Q: What is the target, and where does the binder sit on it?

A: It is a Sel1 repeat family protein from Delftia, possibly a single domain. The site is largely helical, with adjoining loops, and mixes hydrophobic and charged side chains. All structures and binding effects described here are computed, not measured.

Q: Here is the target: MDASAEILYNRLARSEVTLDQAGEVAKLHKALEPCWMASLYERMALLVPPDSDPKGHAMAQRLAREQRASARPGCGQLPMDAYTRADEWTARLAVQGDPQSMMDYGGAYWTRGLEHARTDPERLAEYRRTTLIYLNALIDQGYVDALISMASIRSNPTWGEPQPAEVWAYVYADAKAKGNVSSQANLLQSIDQRVPPEGRQRARDMAQELLRRCCGG

And here is the starting design, a 70-residue minibinder with three helices: MFSFFRSDSSDKRLSEMFELVKRILEENSDKISESDLEEIIRFLEYARKFGSEKAIEQVMKMIYFLIFKR

The two are predicted to dock like this:
């Protein structure tokens, strides 16, 4: 059984996080995600008041309870700043060159949340630029998983208009590099159906270039 | 598995999540500017196009920061 988010956090928070703890920081991020999502749903339920919309409030509460139930074993007692500190640890380890932290930089819980913050547009722009720099460096270094991370970004409307041709290219390159094209056929077909006819050659060309950069062709 | 282009849920749950967001927007229209609402609606259109719970959850994150993190 994997350690809970509380256990991982308390262990890491005892002293200054160092590079040799990067694996534990990555495990913390995975453990925190369900906890953060449960809190998000609970916050959404607060926005549908029972007096004005009792049916909607009841639905919101049920969705929140379902989310919390799926998260409960791993969350424990977390301090309010746990998510922010986890993001800060990832950012510091990424600056030190840790590949997993570089890969997680763009997907960190509160870093993702900050991309919507309207009070700090310069930090949002720096975060996005740094994320792309890290992921491209990882692709050039042969870290195959950076390809699927880029697919996630290119499909995420908070990063701009989704570009199905680019998403297809990243997903295909990742699947090809891993020898998994057959097992990913349904996903690739679903994305391909959204690629306009004029973009299909661009998608193929991009996939070939990504494979050359990452994986020697 | 890549999340924004694939739904892992039933059509019922996906429909409930869209309904929740719509009710939130109706109840909180006085806290959301017209330009923020236009951006949210644009993202909801993309979330529906891809049929993804994760995309709707991203919209919930947008709403969270607009209302709770001002």
């Amino acid at each position: 059984m994997d350690a809970s988010a509380e256990i991982l956090y308390n262990r890491l928070a005892r002293s200054e996080v160092t590079l040799d703890q990067a694996g534990e920081v990555a495990k913390l991020h995975k453990a925190l995600e369900p906890c953060w999502m449960a809190s998000l749903y609970e916050r959404m339920a607060l926005l549908v008041p029972p007096d004005s919309d009792p049916k909607g409030h009841a639905m919101a509460q049920r969705l929140a309870r379902e989310q919390r139930a799926s998260a409960r074993p791993g969350c424990g007692q977390l301090p309010m700043d746990a998510y922010t500190r986890a993001d800060e640890w990832t950012a510091r380890l990424a600056v030190q060159g840790d590949p997993q932290s570089m890969m997680d930089y763009g997907g960190a819980y509160w870093t993702r949340g900050l991309e919507h913050a309207r009070t700090d547009p310069e930090r949002l722009a720096e975060y996005r630029r740094t994320t792309l720099i890290y992921l491209n460096a990882l692709i050039d270094q042969g870290y195959v998983d950076a390809l699927i991370s880029m697919a996630s970004i290119r499909s995420n409307p908070t990063w701009g208009e989704p570009q199905p041709a680019e998403v297809w290219a990243y997903v295909y390159a990742d699947a090809k590099a891993k020898g998994n094209v057959s097992s990913q056929a349904n996903l690739l077909q679903s994305i391909d159906q959204r690629v306009p006819p004029e973009g299909r050659q661009r998608a193929r060309d991009m996939a070939q270039e990504l494979l050359r950069r990452c994986c020697g062709g | 598995m890549f999340s924004f282009f694939r739904s892992d849920s039933s059509d019922k749950r996906l429909s409930e999540m869209f309904e929740l967001v719509k009710r939130i927007l109706e109840e909180n229209s006085d806290k959301i500017s017209e330009s923020d609402l236009e951006e949210i609606i644009r993202f909801l259109e993309y979330a529906r196009k891809f049929g993804s719970e994760k995309a709707i959850e991203q919209v919930m994150k947008m709403i969270y920061f607009l209302i709770f993190k001002r």

What does the swap E39D do?

A: Binder Glu39, in helix 2, only grazes target Arg118. Predicted binding is essentially unchanged, so the starting design remains the parent sequence, the best so far and the basis for each variant. The shorter Asp39 has no lasting contact, and there was probably little to lose.

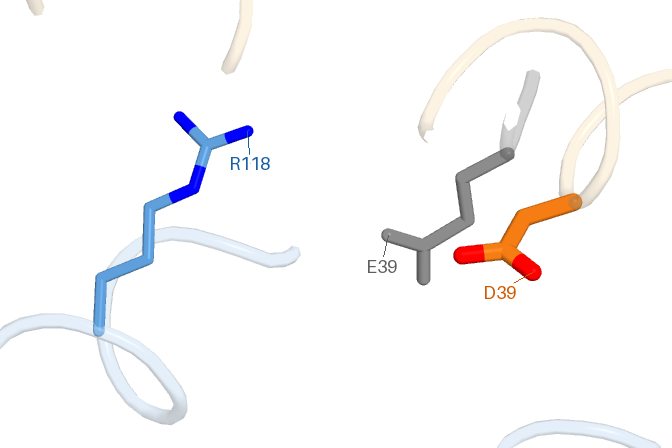
E39D beside target Arg118, with the old side chain gray, the new one orange and target residues blue. Here and below, any dashes link polar atoms that lie close in one sampled model; the text follows the consensus of the predictions, so the two can differ.

Q: What about I24Y?

A: Binder Ile24, in helix 1, rests against target Met44 and Leu47. The variant is predicted to bind more weakly and is dropped. Tyr24 keeps those neighbors and reaches target Val48, but the binder shifts, losing hydrogen bonds to target Tyr41, Glu161 and Arg194. The ring may be too bulky for this hydrophobic patch.

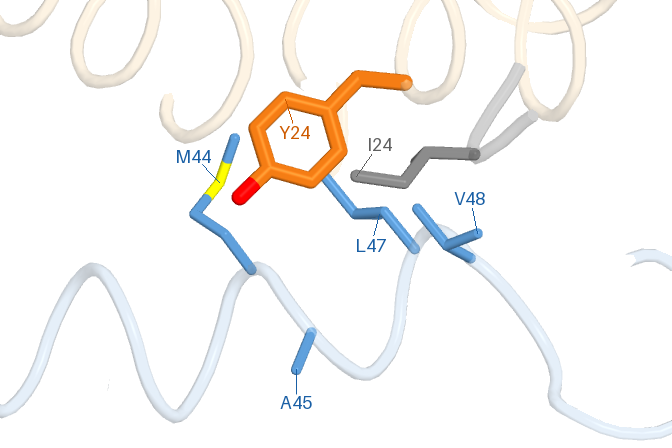
I24Y with target Met44, Leu47 and Val48.

Q: And R13K?

A: Binder Arg13, in helix 1, hydrogen-bonds to target Tyr41 and Gln67 and forms a salt bridge with Glu66. Predicted binding stays about level, and arginine is retained. Lys13 merely brushes target Leu63 and Gln67. A new salt bridge from binder Arg42 to target Glu161 may compensate, or the original polar contacts may add little.

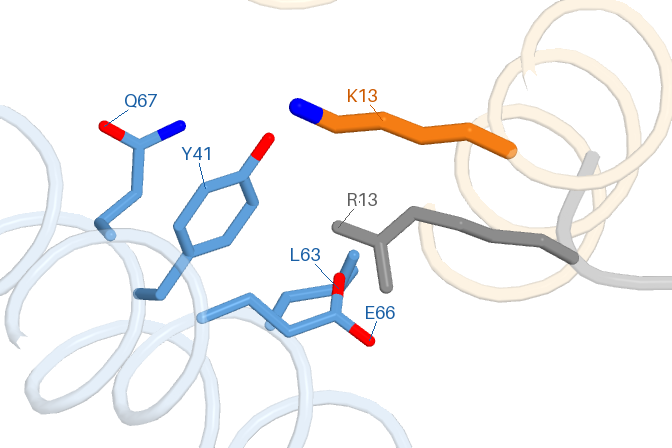
R13K with target Tyr41, Leu63, Glu66 and Gln67.

Q: How does I24T fare?

A: This replaces the binder isoleucine lying against target Met44 and Leu47. Predicted binding is reduced, so Ile24 stays. Thr24 reaches the same residues, but it probably buries less hydrophobic surface and puts a hydroxyl in an oily setting.

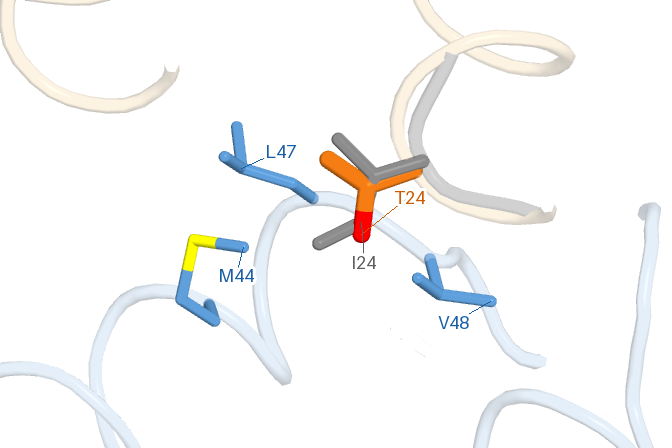
I24T with target Met44, Leu47 and Val48, the old binder overlaid on the new pose.

Q: What happens with I24L and Y46K together?

A: Binder Ile24 meets that same patch, while Tyr46, in helix 2, lies against target Pro157, Glu161 and Pro162 and hydrogen-bonds to the glutamate. The variant is predicted to bind more weakly and is set aside. Leu24 adds target Val48 to its neighbors, and Lys46 keeps the prolines and forms a salt bridge with Glu161. Leucine's different branching or the missing aromatic ring could be responsible.

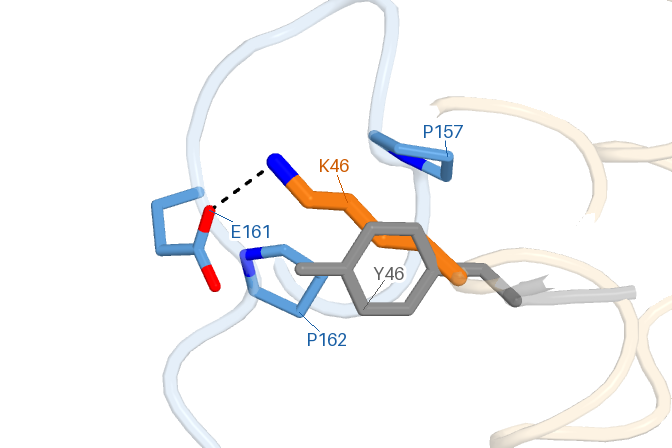
Y46K with target Pro157, Glu161 and Pro162.

Q: And F4V with F50L?

A: Binder Phe4, in the N-terminal loop, has no stable partner, and Phe50, in helix 2, leans on target Arg194. Predicted binding is much the same, and neither swap is kept. The pose shifts, Val4 stays unengaged and Leu50 skims target Leu187. Neither ring seems essential in this parent sequence.

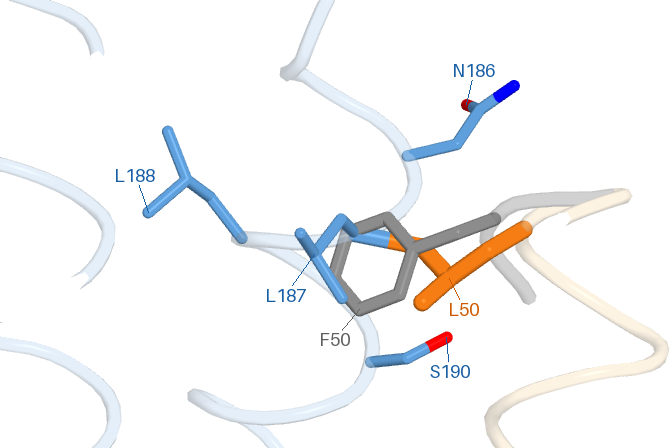
F50L with target Leu187 and Ser190, the old binder overlaid on the new pose.

Q: What about M1G with Y46W?

A: Binder Met1, at the loop's tip, makes no lasting contact, while Tyr46 sits against target Pro157, Glu161 and Pro162. This variant is predicted to bind more tightly and becomes the parent sequence. Gly1 lightly touches target Gln100, Met103 and Ser149, and Trp46 meets target Ser155. The backbones of binder Phe2 and Phe4 now hydrogen-bond to target Ser149 and Ser152, respectively. A better-seated loop may explain the gain, though neither swap can be credited alone.

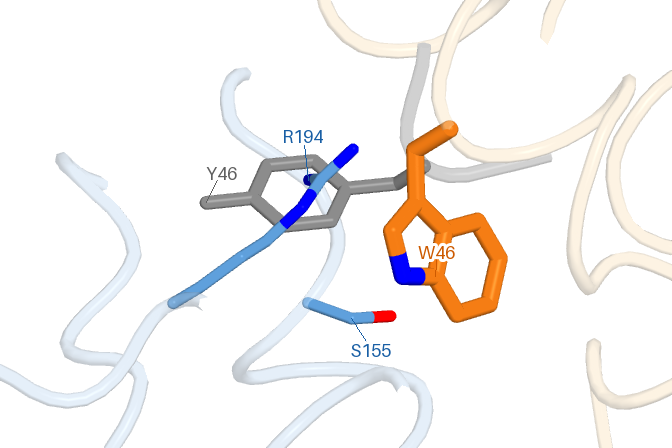
Y46W with target Ser155 and Arg194, the old binder overlaid on the new pose.

Q: What does F50Y do from there?

A: Binder Phe50 now contacts target Leu187 and Ser190. Predicted binding is about unchanged, so phenylalanine stays. Tyr50 lies against target Arg194 and hydrogen-bonds to it, apparently an even trade.

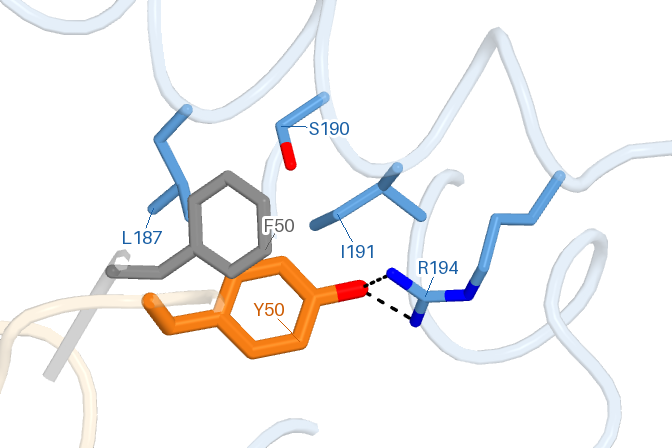
F50Y with target Leu187, Ser190 and Arg194.

Q: And E19N?

A: Binder Glu19, in helix 1, rests on target Met59. The variant is predicted to bind about as tightly and is not adopted. Asn19 hardly reaches the methionine, suggesting that this contact contributes little.

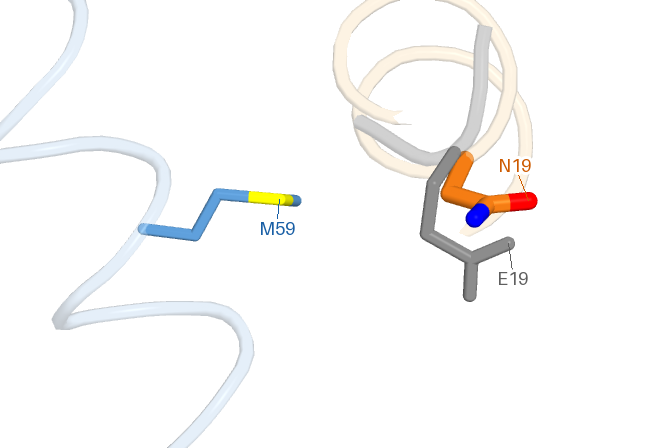
E19N beside target Met59.

Q: How about E16Y with E19L?

A: Both binder glutamates, in helix 1, touch target Met59, and Glu16 also forms a salt bridge with target Arg62. Predicted binding holds steady, and the parent sequence stands. Both new side chains contact Met59, with Tyr16 also reaching target Leu63. Added hydrophobic contact may offset the lost charge pair.

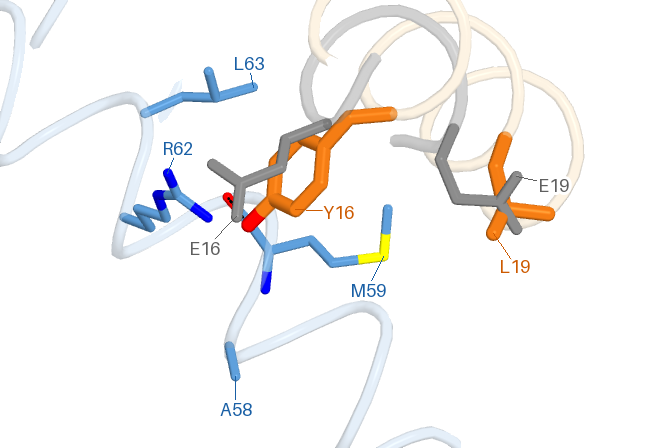
E16Y and E19L with target Met59, Arg62 and Leu63.

Q: What comes of F5T with R23Y?

A: In the binder's loop, Phe5 nestles among target Ile148, Ala151, Ser152, Val171 and Leu187. Binder Arg23, in helix 1, touches target Gly56 and forms a salt bridge with Asp53. Predicted binding is reduced, and both swaps are discarded. Thr5 has no persistent contact, while Tyr23 meets target Val48, Gly56 and Met59 without the salt bridge. Losing either the loop's hydrophobic anchor or the charge pair could explain it.

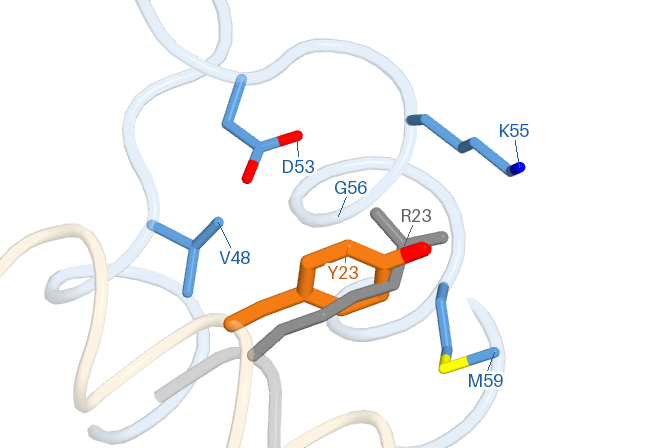
R23Y with target Val48, Asp53, Gly56 and Met59.

Q: And M17W?

A: Binder Met17, in helix 1, just brushes target Tyr41. The variant is predicted to bind far more weakly, so methionine stays. Trp17 presses against target Tyr41 and Leu63, but binder Arg13 loses its hydrogen bond to target Gln67, and the loop loses its backbone bonds to target Ser149 and Ser152. The large indole may disturb the fit well beyond its neighbors.

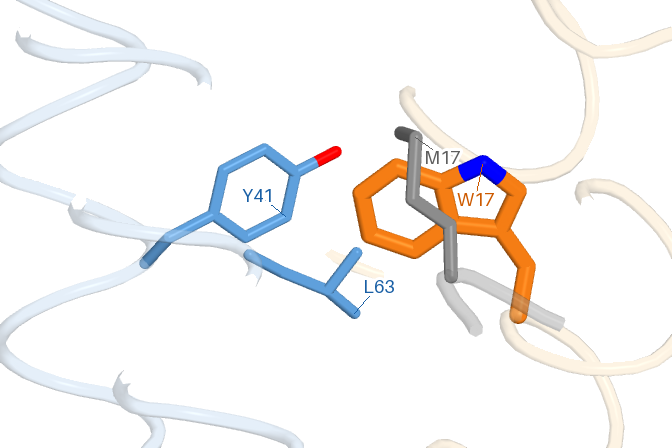
M17W with target Tyr41 and Leu63.

Q: What does L66F do?

A: Binder Leu66, in helix 3, lies against target Arg118. Predicted binding is effectively unchanged, and leucine is retained. Phe66 meets the same arginine, whose flexible side chain probably accommodates either shape.

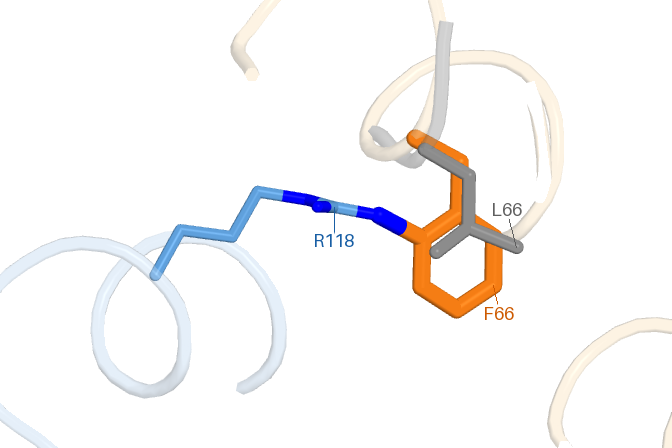
L66F beside target Arg118.

Q: And L20E with R42G?

A: Binder Leu20, in helix 1, sits against target Met59, Ala60 and Leu63. Binder Arg42, in helix 2, forms a salt bridge with target Glu161. Predicted binding is greatly reduced, and the parent sequence stays. Glu20 keeps the same nonpolar neighbors, while Gly42 loses contact. Burying a charge is likely costly, but glycine also removes the salt bridge and may loosen the helix, so the cause is unresolved.

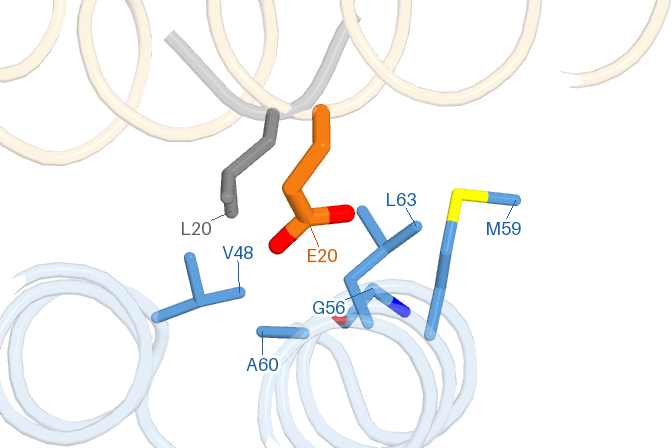
L20E with target Met59, Ala60 and Leu63.

Q: How does A55L fare?

A: Binder Ala55, in helix 3, has no regular contact with the target. Predicted binding is improved, making this the new parent sequence. Leu55 reaches target Ser155 and Asn156. The pose shifts, and binder Phe4 settles against target Val167 and Val171, although the loop's backbone bonds to target Ser149 and Ser152 disappear. The longer side chain probably fills unused space and may help the loop find hydrophobic partners.

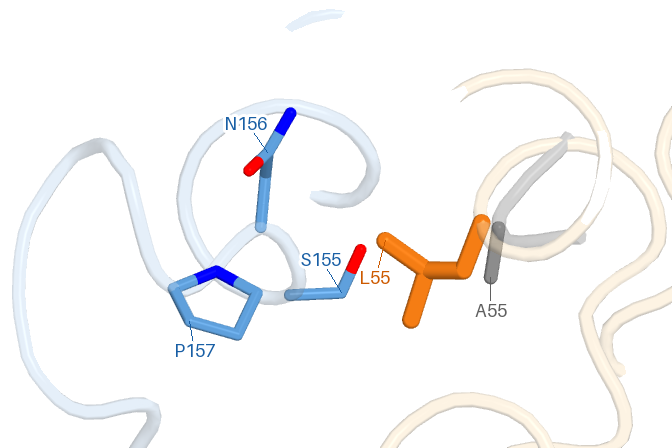
A55L with target Ser155, Asn156 and Pro157, the old binder overlaid on the new pose.

Q: What about L20F with K69Y?

A: Binder Leu20 now touches target Ala60 and Leu63, while Lys69, in the binder's helix 3, has no stable partner. The variant is predicted to bind much more weakly and is dropped. The binder adopts a different pose, with Phe20 against target Gly56, His57, Met59 and Ala60, and Tyr69 still unengaged. An oversized ring at position 20 is a plausible cause, though that swap is not isolated.

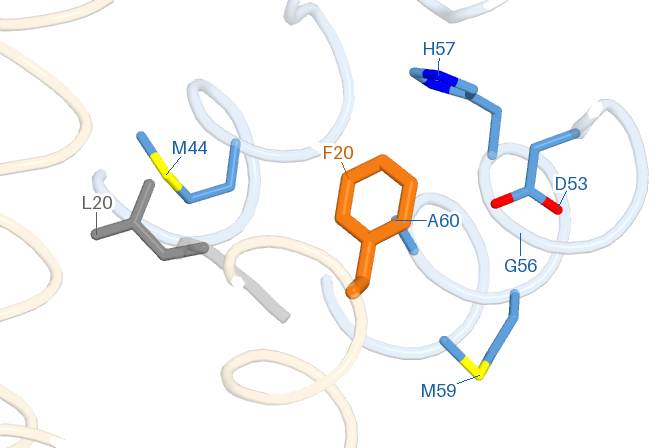
L20F with target Gly56, His57, Met59 and Ala60, the old binder overlaid on the new pose.

Q: Which design is best overall?

A: The one carrying M1G, Y46W and A55L. It is predicted to bind more tightly than the start, and its interface is modelled with confidence.

Its sequence is: GFSFFRSDSSDKRLSEMFELVKRILEENSDKISESDLEEIIRFLEWARKFGSEKLIEQVMKMIYFLIFKR

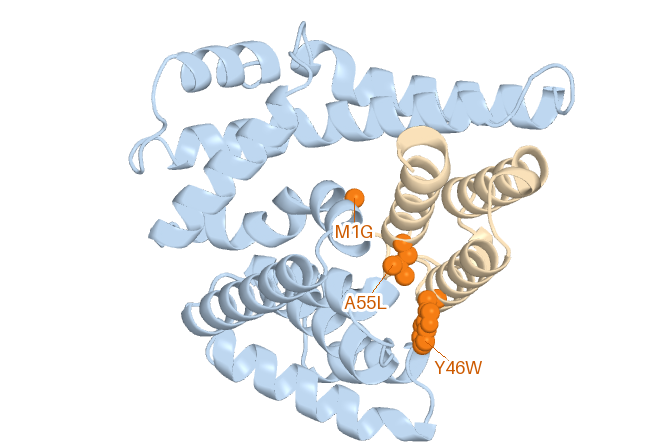
The whole final complex, with the target pale blue, the binder pale orange and side chains that differ from the start as orange spheres.

Q: So what does this target want from a binder?

A: The predictions favor medium-sized aliphatic side chains on binder helix 1: Ile24 against target Met44 and Leu47, and probably Leu20 against target Ala60 and Leu63. They favor Leu55 reaching target Ser155 and Asn156, and Gly1 together with Trp46, whose ring ends up against the target's proline-rich stretch from Pro157 to Pro164.

In the final model, binder Phe4, Phe5 and Phe50 cover hydrophobic surface around target Val167, Trp168 and Val171, while binder Arg23 and Arg42 pair with target Asp53 and Glu161, though their individual worth is uncertain. Binder Met60, Tyr64 and Phe68 line the target helix from Leu40 to Leu47 but are untested.

Binder positions 13, 16, 19, 39 and 66 tolerate the swaps tried, as do 4 and 50 in earlier poses. The predictions argue against tryptophan at 17, tyrosine or threonine at 24 and, from paired swaps only, an acidic or aromatic side chain at 20. Extra bulk appears useful where there is room, and costly where the fit is already close.